The target is C-type lysozyme inhibitor domain-containing protein.

Target sequence: MARLVAFIAVLLTLTSYTAFADTHYKCVLTHSIQRPDGDDSAEVLNKDARVTDAGNTFTVSPDGMKTITSPELTDIIGQNNQPMKAGTANHLMYIHVQNSFVIANETEGYIYADCVKIDTK

Starting antibody Fv, with heavy (HC) and light (LC) chains each numbered sequentially: VH: QVQLVQSGAEVRKPGASTKVSCKASGYTFTRFPMHWVRQAPGQGLEWMGIIEVDNGDTTYAQKLQGRVTMTRDTSTSTVYMELSSLRSEDTAVYYCARLFKLPNGLFDFLGYWGQGTLVTVSS VL: QSVLTQPSSVSGTPGQRVTISCSGSSSIIVVNSVNWYQQLPGTAPKLLIYGDIFQYSGVPDRFSGSKSGTSASLAISGLQSEDEADYYCAADDSNGEWEVFGGGTKLTVL

In silico complex, binder last:
Amino acid sequence: MARLVAFIAVLLTLTSYTAFADTHYKCVLTHSIQRPDGDDSAEVLNKDARVTDAGNTFTVSPDGMKTITSPELTDIIGQNNQPMKAGTANHLMYIHVQNSFVIANETEGYIYADCVKIDTK
Amino acid sequence: QVQLVQSGAEVRKPGASTKVSCKASGYTFTRFPMHWVRQAPGQGLEWMGIIEVDNGDTTYAQKLQGRVTMTRDTSTSTVYMELSSLRSEDTAVYYCARLFKLPNGLFDFLGYWGQGTLVTVSS
Amino acid sequence: QSVLTQPSSVSGTPGQRVTISCSGSSSIIVVNSVNWYQQLPGTAPKLLIYGDIFQYSGVPDRFSGSKSGTSASLAISGLQSEDEADYYCAADDSNGEWEVFGGGTKLTVL
């Protein structure tokens, strides 16, 4: 339980002190719908949405009050040889690709894009 | 509703040609490419080629190059697959299948399939 | 050119977990997405999994995909009699120009 984790955390702190800090972003959140008939829409929901990138997971805050955390992500390659970190839970894809974080299914998506690193004190 | 309705079953003699149609409805026809896939009786799926519906550009399976032609008619929302110099091993169910690209552009798949057209090549 | 290799058949009993493998060259499997299709007798194929791991809408949670190296897998947990079908992996060209199917696997539910 916590005792073994604490012992491992001390070892990781000594070996990984500079490599595992979270990165914080301010992003533009867009809600996108693509219907099978081609009737698409997109709407900017928040120009100051927050994302925390922990490397193997990310956490988004679409409205500043609640947060959504991705499952554990793995490396995959998509169209145009695009590398990404991706995972799935509850029939949703969770993707970190380039400077964007995506939570979507095949017809509806929440895209956190144009992300700018912000200062974390 | 997205629908792909194919032309009816055909019987052809060796050396003849067949032209199978696939009429699309329920979506903006020119926004999605169309694939053709065939399946010989008791056998697996074989990719035949793709047509880019907006401009008519095609890519064919190498084994069929020179015998297959895919075209489209945007005024009737219909794609066509023509296979010439038919042989008995061309007996198969022929499917059209619409490629669907996700909005993010990262993945695509064959999400919608026609009902299939049996083409029988026999003497 | 590259052939995706699947076992010709697999079997299981209701409630079991079964896997169907799909292997090929790295130029096909590693650099492209792998999609999985189910074909029930007398019907057109239906998409189950896309992008190696993602379940298409309406597909039960007991279907899952994975890929490691030059091998992809479809897993079916909690096997049911209605899962008896043919299953195809497909490598989807990352430039959008071609698709290649595996030979297919017949799943029998005993």

All structures and outcomes described here are computed, and none rests on a binding measurement.

If F to W at LC position 54 and S to D at LC position 57 are introduced, binding is predicted to be far poorer. In the starting baseline, LC F54 rests against target T88 and M93, and LC S57 hydrogen-bonds to target E106. The mutant cannot be placed reliably on the target, so crowding by tryptophan and repulsion between aspartate and glutamate are only possible explanations.

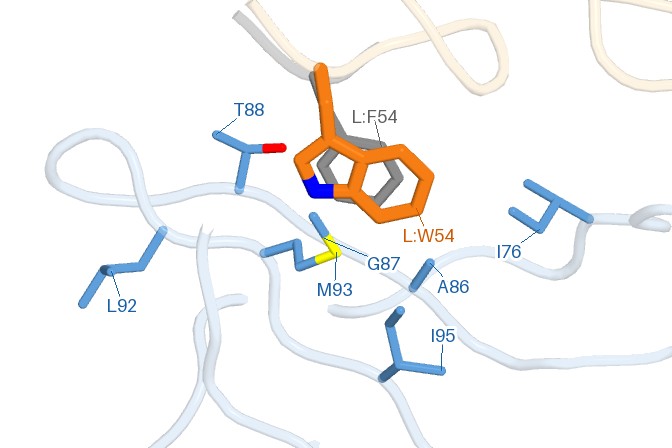
F to W at LC position 54 near target T88 and M93, with the old side chain gray, the new one orange and target residues blue. The close-ups each come from a single predicted structure, whose polar contacts are dashed; the discussion ignores those that don't recur across predictions.

Where F to M at HC position 32 and G to A at LC position 51 are made, predicted affinity falls steeply. Both positions only graze the target before and after. Elsewhere, hydrogen bonds from HC T28 to target D37 and from LC V59 to target H91 disappear, suggesting an indirect effect on loop placement, although the contacts do not readily explain so large a loss.

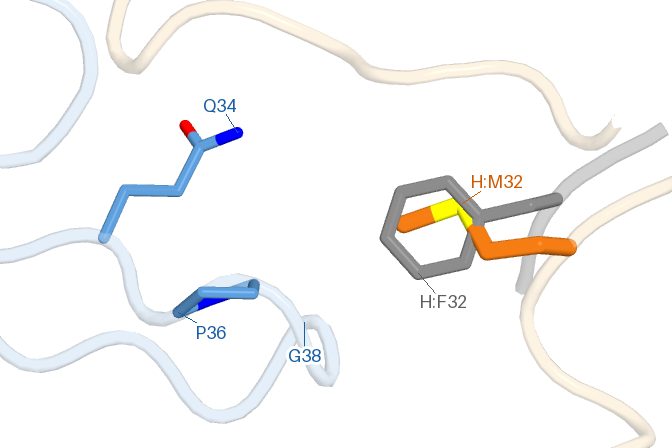
F to M at HC position 32, with target Q34, P36 and G38.

With Y to R at HC position 27 and Y to N at LC position 56 in place, the binder is expected to underperform the baseline. HC R27 trades packing against target D37 for a salt bridge to D39, while neighboring HC T28 and R31 lose their hydrogen bonds to target D37 and G38. LC N56 largely gives up contact with target E106. The new charge pair apparently does not compensate.

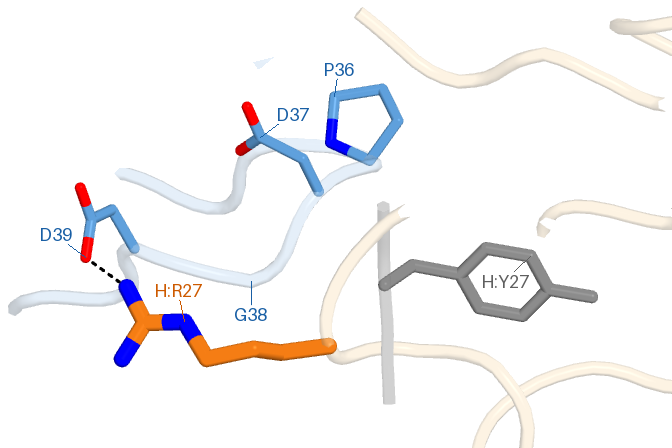
Y to R at HC position 27, with target P36 through D39.

Together, F to H at HC position 100 and D to L at HC position 108 are predicted to be roughly neutral for binding. HC H100 exchanges packing against target E106 for a hydrogen bond to its backbone, and picks up target Q34 as HC P103 loses it. HC L108 lies against target Q79 as the aspartate does. Gains and losses may cancel, and neither mutation is kept.

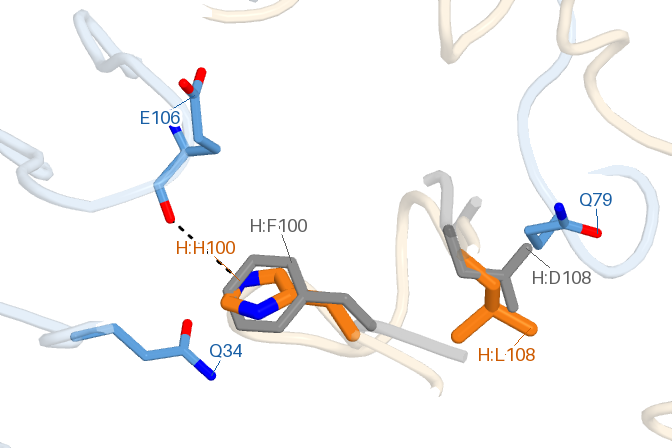
F to H at HC position 100 and D to L at HC position 108, with target Q34, Q79 and E106.

The mutant carrying T to S at HC position 28 and F to L at LC position 54 is modelled as a worse binder than the baseline. HC S28 preserves the backbone hydrogen bond to target D37, though HC R98 loses its bond to target P36. LC L54 still meets target M93 but no longer T88, so leucine may cover this surface less fully than a flat ring.

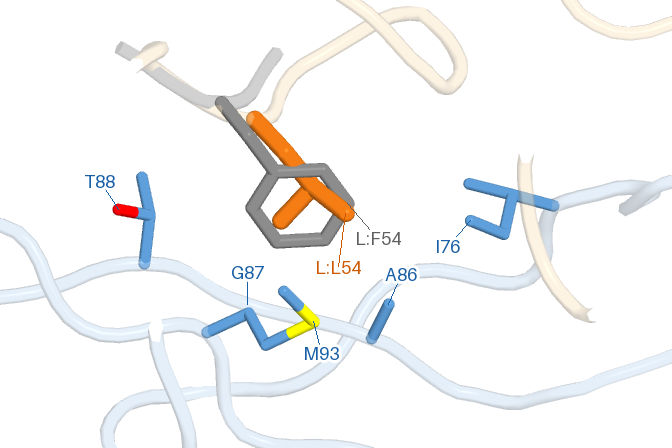
F to L at LC position 54, with target G87, T88 and M93.

With R to H at HC position 31 and V to F at LC position 31, the binder is predicted to bind less tightly. HC R31 hydrogen-bonds to the target G38 backbone and forms a salt bridge with target D40, whereas the shorter, mostly neutral histidine makes no stable contact. LC F31 remains peripheral, and LC S94 and N95 gain contacts with target N81, so the HC mutation seems the likelier cause.

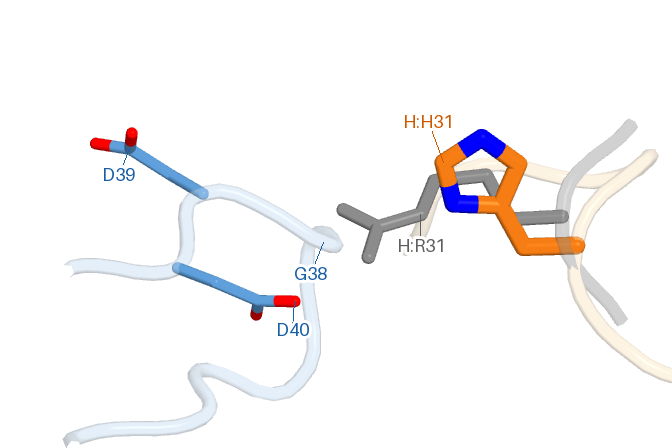
R to H at HC position 31, with target G38, D39 and D40.

If F to W at HC position 100 and L to T at HC position 102 are introduced, binding is predicted to be better. Whereas HC F100 packs only against target E106, HC W100 also spans target Q34, R35, P36 and T107 and hydrogen-bonds to the E106 backbone. A broad indole with an NH donor plausibly suits this junction of two target segments. HC T102 retains the leucine's contacts with target M93 and E106, and HC P103 gains target E106 and E108. The contributions are not separated, and both mutations enter the baseline.

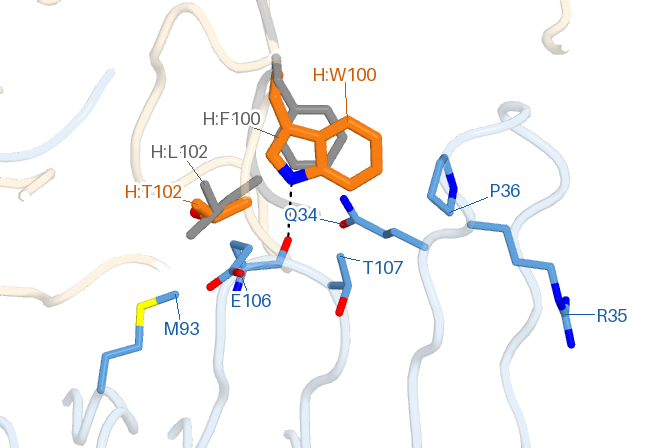
F to W at HC position 100 and L to T at HC position 102, with target Q34, P36, M93 and E106.

Where F to Q at HC position 107 and Y to N at LC position 50 are made, computed affinity drops far below the new baseline. HC F107 sits on a hydrophobic patch formed by target I76, G78, M84, M93 and I95, and framework residue LC Y50 covers target M93 and E106. Neither amide retains that packing, which probably leaves the nonpolar face of the target's strands poorly covered.

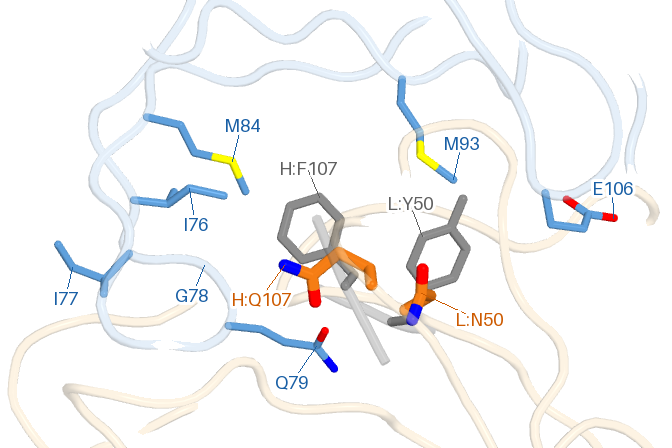
F to Q at HC position 107 and Y to N at LC position 50, with target I76, M84, M93 and E106.

With V to Y at LC position 31 and Y to L at LC position 50 in place, the binder is expected to fall short of the baseline. LC Y31 gains packing against target N81, but LC L50 loses target M93 and E106, and LC Q55 no longer leans on target H91. Hydrophobicity alone seems insufficient to replace the reach of tyrosine at LC position 50.

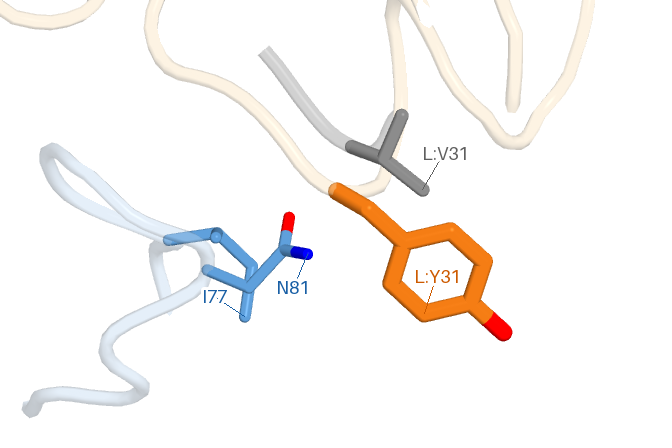
V to Y at LC position 31, with target I77 and N81.

Together, Y to H at LC position 50 and S to Q at LC position 94 are predicted to be detrimental to binding. LC H50 still touches target M93 and E106 and hydrogen-bonds to the latter, while LC Q94 loses a marginal contact with target N80 and N81. These local changes explain little, although HC T102 and the LC S57 backbone also lose their contacts with target E106.

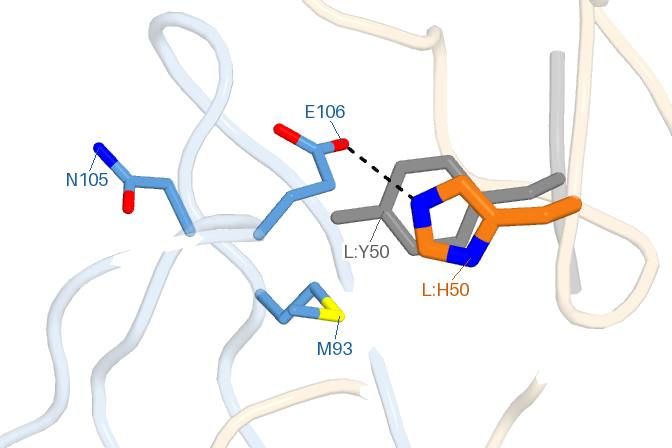
Y to H at LC position 50, with target M93, N105 and E106.

The mutant carrying R to Y at HC position 31 and F to S at HC position 107 is modelled as a weaker binder than the baseline. HC Y31 rests on target G38 without arginine's hydrogen bond or salt bridge. The small, polar HC S107 leaves the hydrophobic patch and only brushes target Q79. Either loss could account for the result.

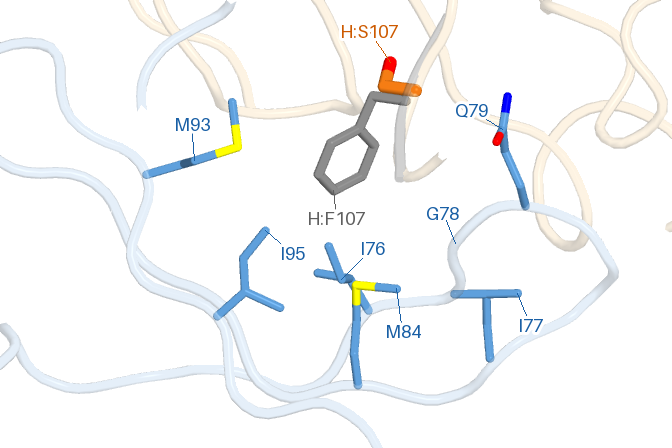
F to S at HC position 107, with target I76, Q79, M84, M93 and I95.

With L to P at HC position 106 and F to M at LC position 54, the binder is predicted to hold the target less tightly. HC P106 keeps the backbone hydrogen bond to target Q79. LC M54 retains target T88 and M93 but shifts from I76 toward H91, L92 and N105. Both mutated positions, and HC F107 too, lose target I95, which suggests that covering this isoleucine matters.

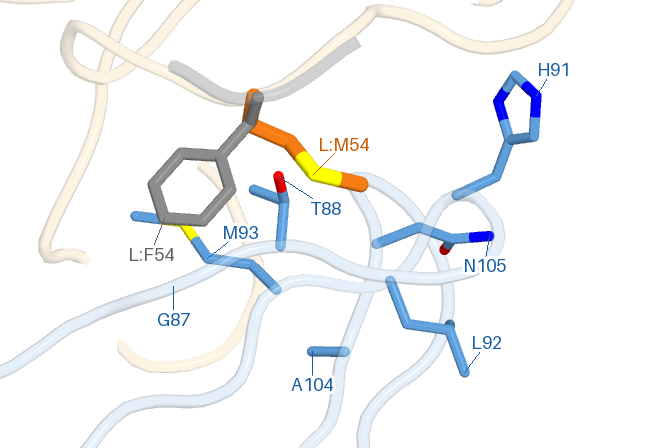
F to M at LC position 54, with target T88, H91, L92, M93 and N105.

If W to Y at HC position 100 and T to I at HC position 102 are introduced, binding is expected to be poorer. HC Y100 keeps both packing and the backbone hydrogen bond at target E106, but loses target Q34, R35, P36 and T107. HC I102 meets the same residues as threonine. This points to the breadth of tryptophan as its advantage, since histidine and tyrosine also supply the hydrogen bond.

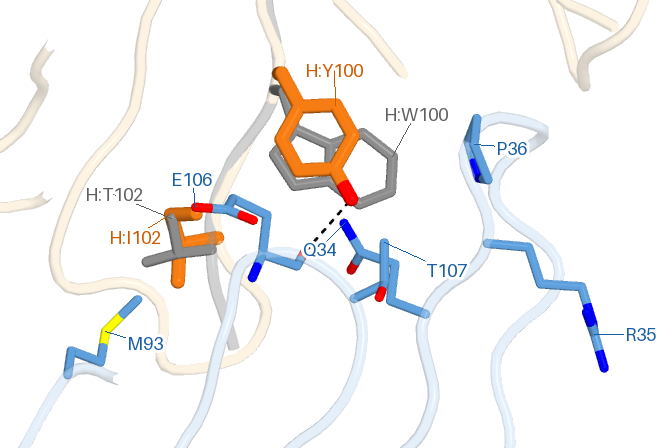
W to Y at HC position 100 and T to I at HC position 102, with target Q34, P36, M93 and E106.

Where R to K at HC position 31 and V to G at LC position 30 are made, predicted affinity climbs. HC K31 keeps the hydrogen bond to the target G38 backbone and packs there, without the salt bridge to target D40, which therefore appears dispensable. LC G30 makes little contact itself, but LC N32 gains a hydrogen bond to the target N80 backbone and HC L106 reaches target V102. Glycine may let its loop settle closer, though neither mutation is tested alone. Both join the baseline.

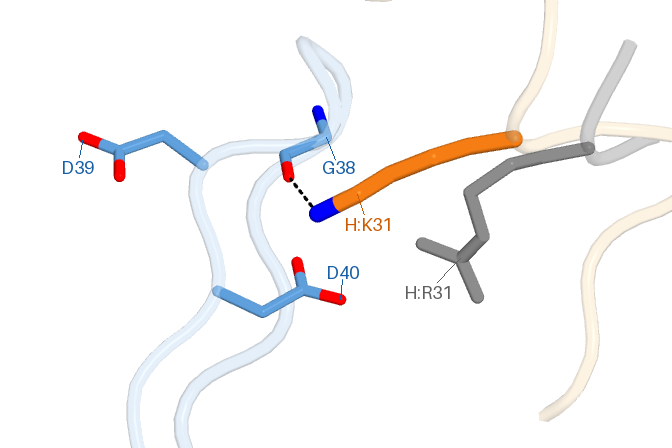
R to K at HC position 31, with target G38, D39 and D40.

With V to S at LC position 31 and Q to L at LC position 55 in place, the binder is expected to roughly match the updated baseline. LC S31 keeps packing and a backbone hydrogen bond with target N81 but loses the bond to N80. LC L55 stays against target H91 without glutamine's hydrogen bond. The lost bonds seem to contribute little, and the baseline is unchanged.

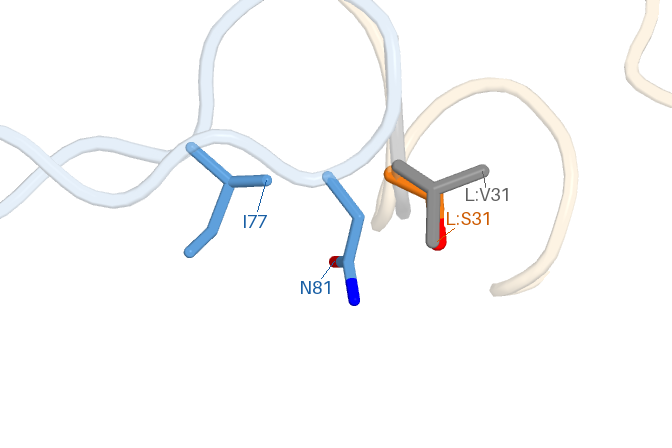
V to S at LC position 31, with target I77 and N81.

Together, T to W at HC position 102 and Y to F at LC position 56 are predicted to be highly detrimental to binding. LC F56 still packs against target E106. HC W102 leaves target M93 and reaches Q34, A104, N105 and E108, while HC W100 loses packing against target E106 and T107, and HC P103 loses target Q34. A second indole probably displaces well-seated neighbors.

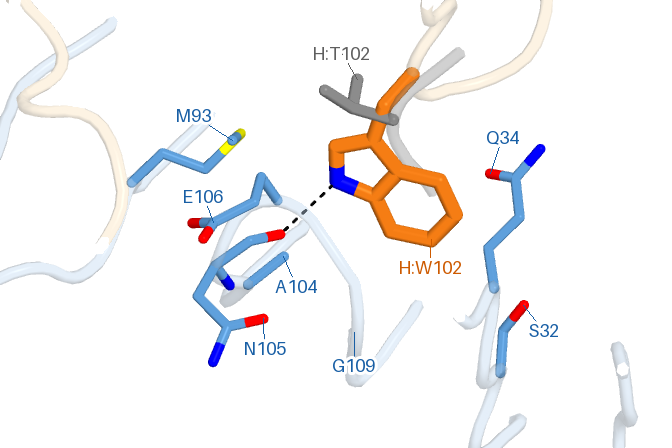
T to W at HC position 102, with target Q34, M93, A104, N105 and E106.

The mutant carrying R to K at HC position 98 and P to L at HC position 103 is modelled as a worse binder than the baseline. HC K98 lacks arginine's hydrogen bond to the target P36 backbone. HC P103 nestles against target Q34, A104 and E106 through G109, whereas leucine turns to target M93 and V102. HC W100, T102 and N104 also lose contacts, suggesting that proline helps hold the loop in shape.

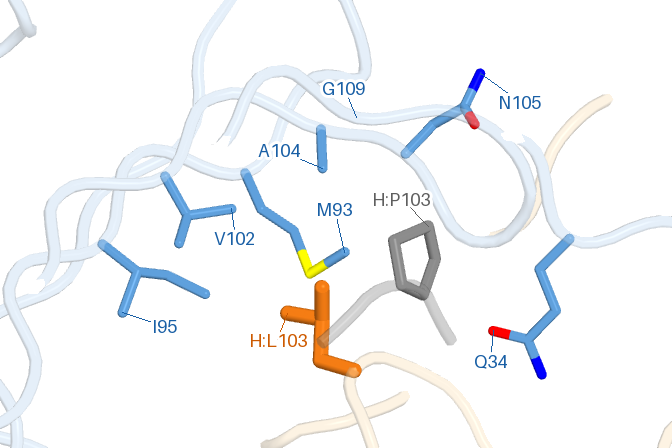
P to L at HC position 103, with target Q34, M93, V102, A104 and G109.

The best design overall carries R to K at HC position 31, F to W at HC position 100, L to T at HC position 102 and V to G at LC position 30. It is predicted to bind far better than the starting antibody, and its interface is modelled with confidence.

Final sequence: VH: QVQLVQSGAEVRKPGASTKVSCKASGYTFTKFPMHWVRQAPGQGLEWMGIIEVDNGDTTYAQKLQGRVTMTRDTSTSTVYMELSSLRSEDTAVYYCARLWKTPNGLFDFLGYWGQGTLVTVSS VL: QSVLTQPSSVSGTPGQRVTISCSGSSSIIGVNSVNWYQQLPGTAPKLLIYGDIFQYSGVPDRFSGSKSGTSASLAISGLQSEDEADYYCAADDSNGEWEVFGGGTKLTVL

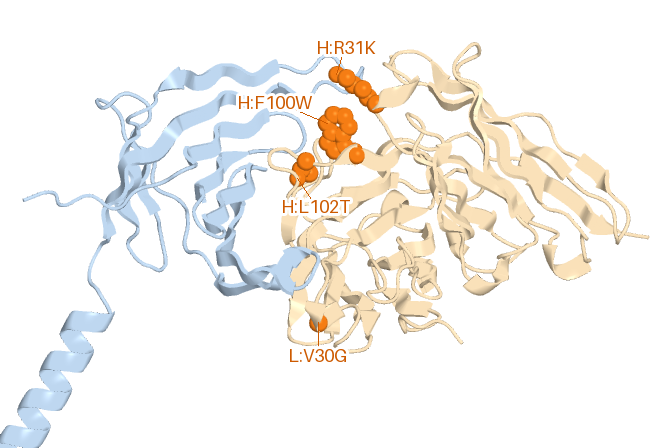
The final complex, with the target pale blue, the binder pale orange and side chains that differ from the start as orange spheres.

The predictions favor aromatic coverage of two neighboring target surfaces. Tryptophan at HC position 100 bridges target Q34 through P36 and the loop at E106, supported by a compact threonine at HC position 102 and proline at HC position 103. HC F107, LC Y50 and LC F54 cover the strands around target M93 and I95, with HC L106 alongside.

At the rim, they favor hydrogen bonds to the target backbone: a long donor such as lysine at HC position 31 for target G38, arginine at HC position 98 for target P36, and the residues following LC G30 for target N80 and N81. They also favor keeping HC Y27, HC F32, LC G51, LC Y56 and LC S57.

They disfavor small or polar replacements for the central aromatics, tryptophan at HC position 102 and, more tentatively, extra bulk at LC position 54 or an acid beside target E106. Because every mutant carries paired mutations, these preferences for individual positions remain inferences.